# Mutating an antibody against a DUF7336 protein

The target was a DUF7336 domain-containing protein from Acidobacteriota.

Target sequence, possibly a single domain: MDIVYLLWYVSERENEEDTELLIGVYLSEANARDAISRLNVQPGFVDYPEGFEIHPYKIGQDHWTEGFVRIAEDQVP

Starting antibody Fv, numbered sequentially along each chain: VH: QVQLVQSGAEVKKPGSSVKVSCKVSGGTFGNYYYNWVRQAPGQGLEWMGRIIPEADDTNYAQKFQGRVTITADESTSTAYMELSSLRSEDTAVYYCARPNRLRLWDIWGQGTMVTVSS VL: DIQMTQSPSSLSASVGDRVTITCQASQDIGNARNWYQHKPGKAPNLLISDRKNLLTGVPSRFSGSGSGTHFTFTISSLQPEDIATYYCQHVDYSNRATFGQGTKLEIK

Modelled complex:
Amino acid sequence: MDIVYLLWYVSERENEEDTELLIGVYLSEANARDAISRLNVQPGFVDYPEGFEIHPYKIGQDHWTEGFVRIAEDQVP
Amino acid sequence: QVQLVQSGAEVKKPGSSVKVSCKVSGGTFGNYYYNWVRQAPGQGLEWMGRIIPEADDTNYAQKFQGRVTITADESTSTAYMELSSLRSEDTAVYYCARPNRLRLWDIWGQGTMVTVSS
Amino acid sequence: DIQMTQSPSSLSASVGDRVTITCQASQDIGNARNWYQHKPGKAPNLLISDRKNLLTGVPSRFSGSGSGTHFTFTISSLQPEDIATYYCQHVDYSNRATFGQGTKLEIK
Repeated sequence: MDIVYLLWYVSERENEEDTELLIGVYLSEANARDAISRLNVQPGFVDYPEGFEIHPYKIGQDHWTEGFVRIAEDQVP
Repeated sequence: QVQLVQSGAEVKKPGSSVKVSCKVSGGTFGNYYYNWVRQAPGQGLEWMGRIIPEADDTNYAQKFQGRVTITADESTSTAYMELSSLRSEDTAVYYCARPNRLRLWDIWGQGTMVTVSS
Repeated sequence: DIQMTQSPSSLSASVGDRVTITCQASQDIGNARNWYQHKPGKAPNLLISDRKNLLTGVPSRFSGSGSGTHFTFTISSLQPEDIATYYCQHVDYSNRATFGQGTKLEIK
């Protein structure tokens, strides 16, 4: 089974814009943790290193399998 | 609007297995972590393990390794927790929970009481 | 696994009191901890998180502090509806979780 590890940086803290960054795609969790180690001392990341998240994904699998609709502000089901 | 709906209460004998379901309605299923937590009478909350169905990637607490199996069925948007070789101390309420990407655990199932008695 | 050791195991206080509960991690976890309120017959309720400063519907009397290995949870002025068991929690980068043993809070 072919799995890759996406490293995200995610935050919804007060006085900050919501953050969701795709940092990189790695062959192993260890590689993603190595990337965290390189980045968590850098400006911005050092102030909130807890924002990192490692998320495994199966290669060749659709990760969104349904369609979507756009919901107008005043449209509630 | 996302809801986690768990299967009903179970009464089991020692040595048997139980499989609790956790169905997701009102949201996407596959690319979230689904966690299982239990609370025995008079005891605290105890994390058992989790799965991310997208990758079929599981992780179990050391205490339950070898007895717990967490699985998922994408076609029914349902996660499962199976606990084998049941003992009386496995009597507990079992919860599923789906953290968001901020690891905020604000969405929980209603809980499933499992009673193990001879 | 990281261990989260919570104290006290139970606590009795009067309405209006300041209540403090502590949690110690077995290793440095930065600020990666959450606090939950759990009432009988209900699922646990998240009160404090490191990931989001403002949680909807959480009264301002609840607060958390600390980093590294030592963390505190405080109720600045205890209210009757705060009778519950409180838990600290750590969740790591790969979504493994650990709960503290819990603190049962009662009103005198």

All structures and outcomes here were predicted by a model, and none was checked experimentally.

## Light Arg51Lys + Lys52Ala

The binder with light Arg51Lys + Lys52Ala was a weaker predicted hit than the start, which remained our working design. In CDR-L2, Arg51 had hydrogen-bonded to target Tyr48 and the backbones of Val10 and Glu50, while light Lys52 had salt-bridged target Glu12. The variant could not be placed reliably, perhaps because lysine offered fewer hydrogen bonds and alanine no charge.

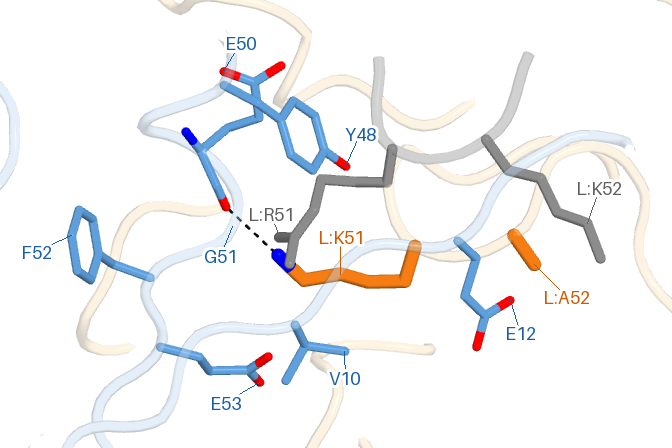
Light Arg51Lys + Lys52Ala, old side chains gray and new orange, with target Glu12, Tyr48 and Glu50 in blue. Here and below, any dashes link polar atoms that lie close in one sampled model; the discussion ignores those that don't recur across predictions.

## Heavy Tyr33Phe + Arg101Phe

The heavy Tyr33Phe + Arg101Phe variant was expected to bind more weakly than the working design. Tyr33, in CDR-H1, had hydrogen-bonded to the target's Ile54 backbone; Arg101, in CDR-H3, had only grazed the surface. Losing the hydroxyl may have mattered, but the new pose was uncertain.

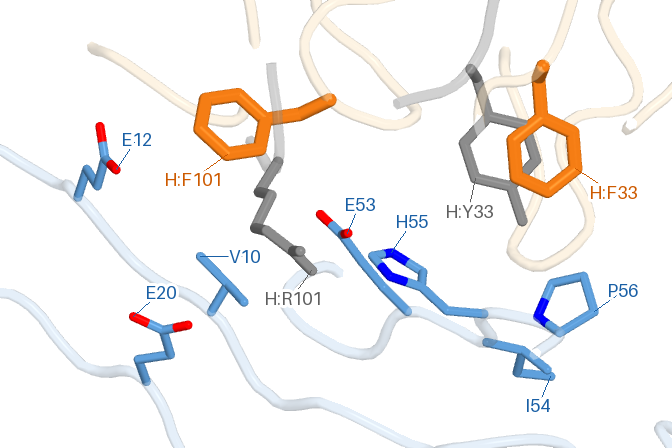
Heavy Tyr33Phe + Arg101Phe with target Glu20, Glu53 and Ile54.

## Light Leu54Arg + Ser94Phe

For light Leu54Arg + Ser94Phe, the prediction was a setback. Leu54 had made no lasting contact, whereas Ser94, in CDR-L3, had hydrogen-bonded to target Glu29 and Arg33. Without a dependable pose, the cause stayed open.

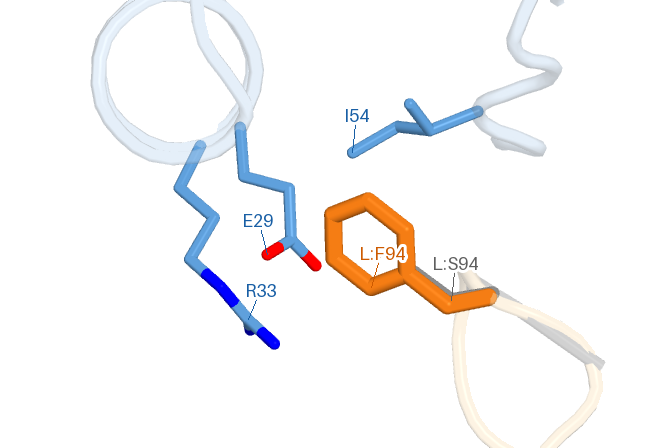
Light Ser94Phe with target Glu29, Arg33 and Ile54.

## Heavy Asn31Val + light Ala32Tyr

Heavy Asn31Val + light Ala32Tyr gave a much weaker predicted hit. Heavy Asn31 had only brushed target His55 and Tyr57, and light Ala32, in CDR-L1, had no regular partner. Those sparse contacts did not explain the drop, and no trustworthy pose emerged.

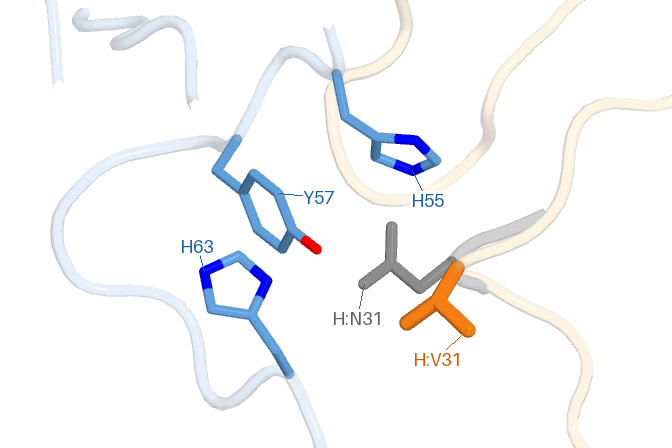
Heavy Asn31Val, laid onto the earlier pose, with target His55, Tyr57 and His63.

## Heavy Ala55Gly + Arg101Tyr + Leu102Gln + light Arg51Leu

The heavy Ala55Gly + Arg101Tyr + Leu102Gln + light Arg51Leu variant was expected to bind far more weakly. Heavy Ala55 and Leu102 had rested against target Pro56 and Val10, respectively. The mutations reduced that nonpolar surface and removed light Arg51's hydrogen-bonding group. Either could have hurt, but the pose was unresolved.

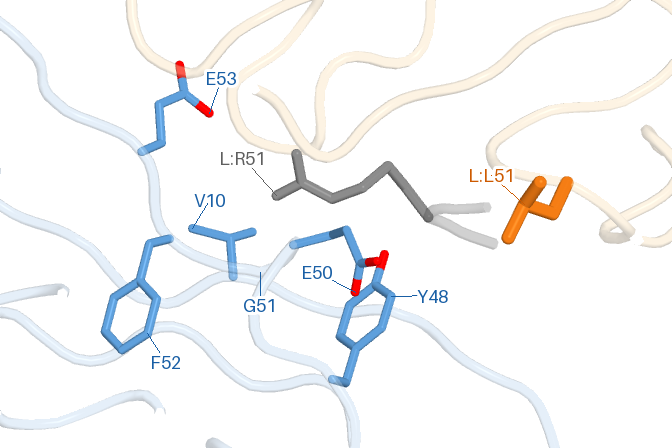
Light Arg51Leu, laid onto the earlier pose, with target Val10, Tyr48 and Glu50.

## Light Leu54Phe + Ser94Arg

Light Leu54Phe + Ser94Arg amounted to a large computed setback, so we still held the starting design. Arginine replaced a serine that had bonded to target Arg33, possibly bringing like charges together, though no reliable structure confirmed it.

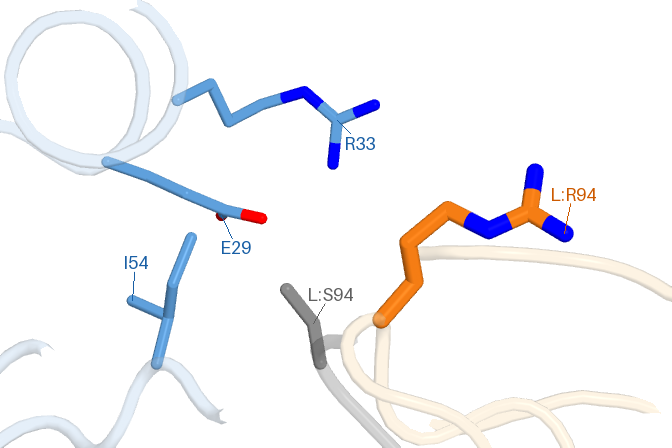
Light Ser94Arg with target Glu29, Arg33 and Ile54.

## Heavy Glu54Pro + Leu102Tyr + light Lys52Arg + Ser94Tyr

The binder with heavy Glu54Pro + Leu102Tyr + light Lys52Arg + Ser94Tyr was a stronger predicted hit and became the working design. Heavy Pro54 settled against target Gln61 and His63, which glutamate had only skimmed, and heavy Tyr102 reached target Glu12 as well as Val10. Light Arg52 kept the salt bridge, while light Tyr94 traded serine's hydrogen bonds for packing against target Tyr5, Glu29, Ile54 and Pro56. Broader packing plausibly helped, although this step isolated no single mutation.

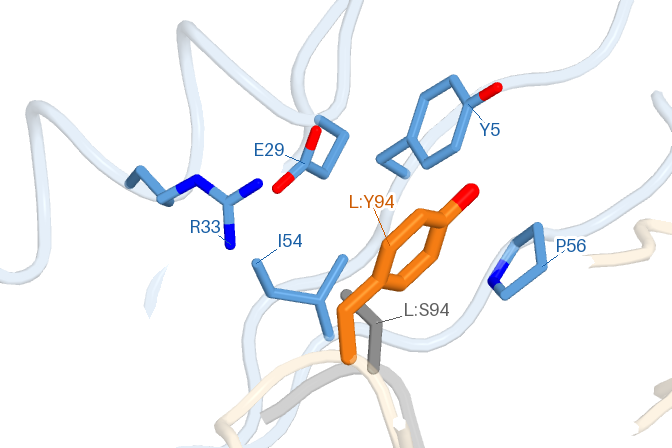
Light Ser94Tyr with target Tyr5, Glu29, Ile54 and Pro56.

## Heavy Gly27Asn + light Arg51Ser + Asp92Asn + Tyr94Phe

Weaker binding was predicted for heavy Gly27Asn + light Arg51Ser + Asp92Asn + Tyr94Phe. Light Phe94 kept tyrosine's packing, and heavy position 27 stayed out of contact. However, light Ser51 lost arginine's hydrogen bond to the target's Glu50 backbone, and light Asn92 lost a faint touch on target Arg33. Heavy Asn31 also switched its hydrogen bonding from target His63 to Tyr57. These polar changes seemed the likelier cause.

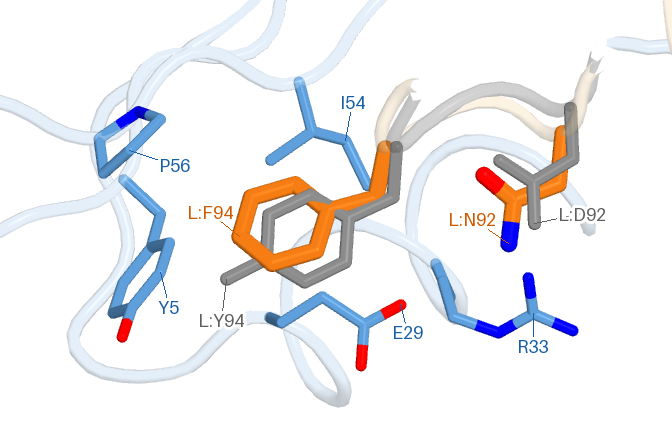
Light Asp92Asn + Tyr94Phe with target Tyr5, Arg33 and Ile54.

## Heavy Asn31Leu + light Ile29Ser

The modelled verdict on heavy Asn31Leu + light Ile29Ser was a large setback. In the working design, heavy Asn31 had hydrogen-bonded to target His63's side chain and backbone, which leucine's side chain could not do. Light Ile29 had no stable target contact but may have supported its loop. The variant's placement was uncertain.

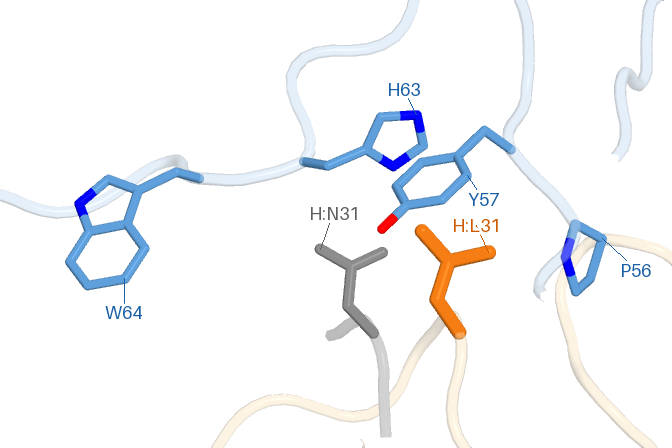
Heavy Asn31Leu with target Tyr57, His63 and Trp64.

## Heavy Ile52Leu + light Arg51Asp

Heavy Ile52Leu + light Arg51Asp made a far weaker predicted hit, without a credible pose. Ile52, in CDR-H2, had leaned on target His55 and Pro56. Leucine changed that shape, while aspartate could not donate arginine's hydrogen bond and may have been repelled by target Glu50.

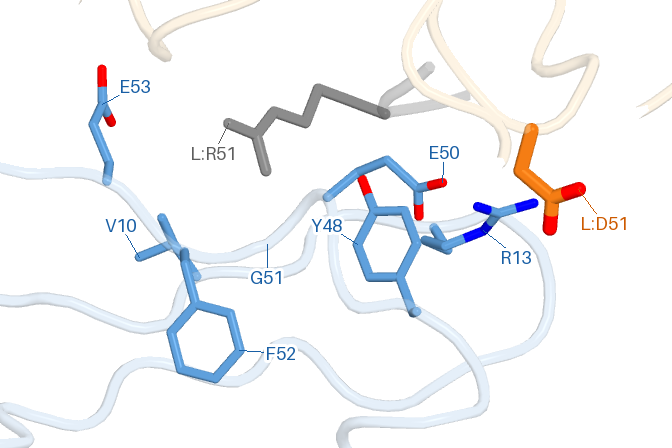
Light Arg51Asp, laid onto the earlier pose, with target Tyr48, Glu50 and Glu53.

## Heavy Asp57Asn + light Asn31Asp

The heavy Asp57Asn + light Asn31Asp variant was expected to bind much more weakly. Heavy Asp57 had lain against target Pro56, and light Asn31's backbone had hydrogen-bonded to target Glu50. A negative charge beside that glutamate was a plausible culprit, but the complex was too uncertain to tell.

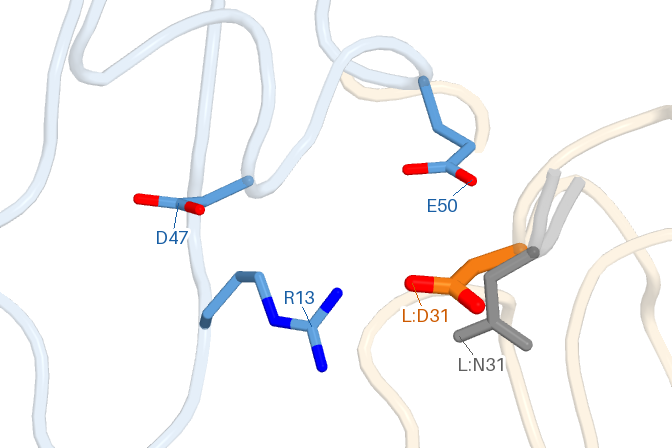
Light Asn31Asp, laid onto the earlier pose, with target Arg13, Asp47 and Glu50.

## Heavy Ile52Trp + Pro54Ser

For heavy Ile52Trp + Pro54Ser, the prediction was an improvement, and both were carried forward. Tryptophan kept contact with target His55 and Pro56, extended to Tyr57, and hydrogen-bonded to the Pro56 backbone. That larger ring, with its NH donor, probably outweighed serine's loss of packing against target Gln61 and His63.

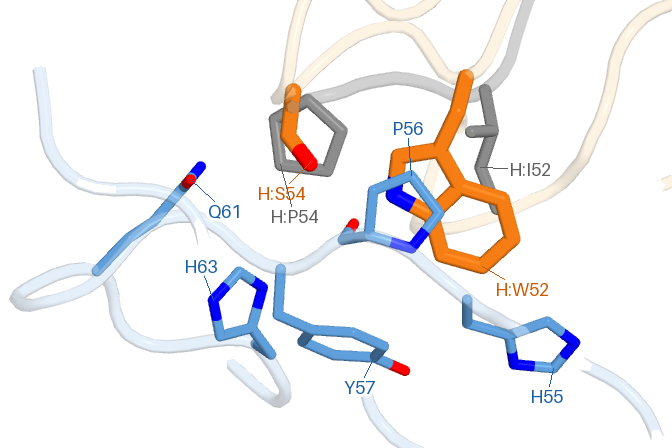
Heavy Ile52Trp + Pro54Ser with target His55, Pro56, Tyr57 and His63.

## Heavy Tyr33Leu + light Tyr93Phe

The binder with heavy Tyr33Leu + light Tyr93Phe was a much weaker predicted hit. Heavy Tyr33 had hydrogen-bonded to the target backbone at Ile54. Light Tyr93 had done so at Pro49 while covering target Ile36, Phe52 and Ile54. Removing both hydroxyls and one ring presumably loosened these anchors, though no firm pose showed how.

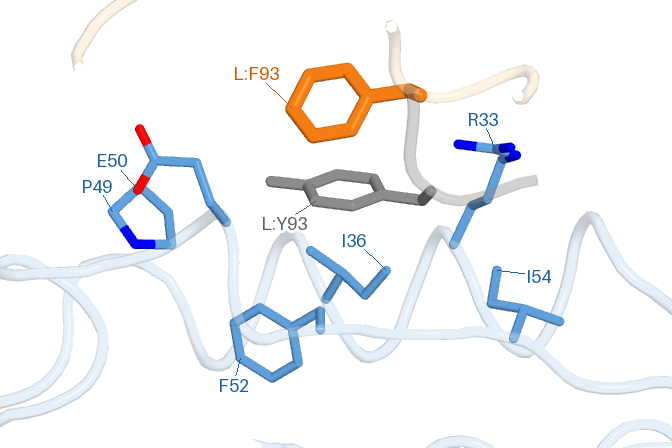
Light Tyr93Phe with target Ile36, Pro49, Phe52 and Ile54.

## Heavy Trp52Tyr + Tyr102Leu

Far weaker binding was predicted for heavy Trp52Tyr + Tyr102Leu. Tyr52 still met target His55 and Pro56 but lost the Tyr57 contact and the backbone hydrogen bond. Heavy Leu102 lost tyrosine's bond to target Glu20, and heavy Arg103 its salt bridge to target Glu53. Leucine's new contacts with target Glu12 and Glu53 apparently did not compensate.

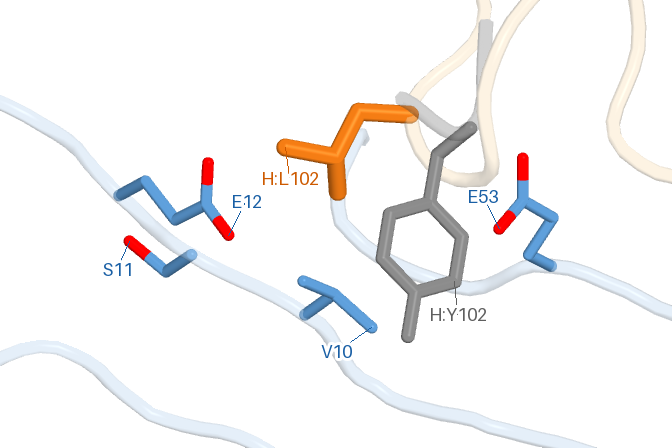
Heavy Tyr102Leu, the old binder laid onto the new pose, with target Val10, Glu12 and Glu53.

## Heavy Tyr102Trp + light Asn53Lys

Heavy Tyr102Trp + light Asn53Lys was a computed improvement, and both were kept. Tryptophan retained the hydrogen bond to target Glu20 and widened its packing from Val10 to Trp8, Glu20, Glu53 and His55 as well. Light Lys53 salt-bridged target Glu12, where asparagine had lacked a consistent partner, and light Arg51 joined it. Both added surface and matching charge may have contributed.

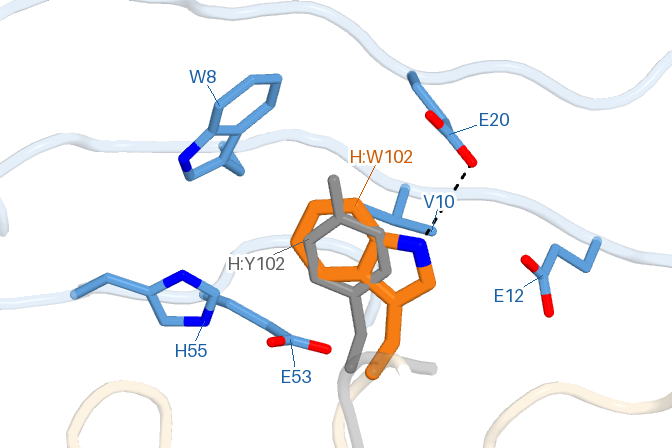
Heavy Tyr102Trp with target Trp8, Val10, Glu20 and His55.

## Heavy Ile52Trp + Glu54Ser + Leu102Trp + light Lys52Arg + Asn53Lys + Ser94Tyr

These accumulated mutations gave the best design, predicted to be far better than the start.

Final sequence: VH: QVQLVQSGAEVKKPGSSVKVSCKVSGGTFGNYYYNWVRQAPGQGLEWMGRIWPSADDTNYAQKFQGRVTITADESTSTAYMELSSLRSEDTAVYYCARPNRWRLWDIWGQGTMVTVSS VL: DIQMTQSPSSLSASVGDRVTITCQASQDIGNARNWYQHKPGKAPNLLISDRRKLLTGVPSRFSGSGSGTHFTFTISSLQPEDIATYYCQHVDYYNRATFGQGTKLEIK

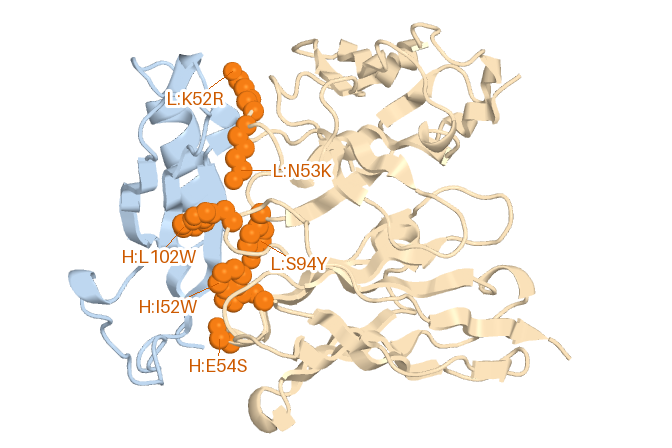
The final complex, target pale blue and binder pale orange, with side chains changed from the start as orange spheres.

So what did this target want? The predictions favored large aromatics over its strands: tryptophan at heavy 52 against target His55 to Tyr57, tryptophan at heavy 102 across target Trp8, Val10 and Glu20, and tyrosine at light 94 against target Tyr5 and Ile54. They also favored keeping the hydrogen-bonding side chains of heavy Asn31, Tyr33 and Arg103 and light Tyr93, with positive charges at light 51 to 53 facing target Glu12 and Glu50.

They disfavored variants that replaced light Arg51, put acids near target Glu50, made heavy 31 hydrophobic, or stripped hydroxyls from the anchoring tyrosines. Because every step combined mutations, each single-position preference remained an inference.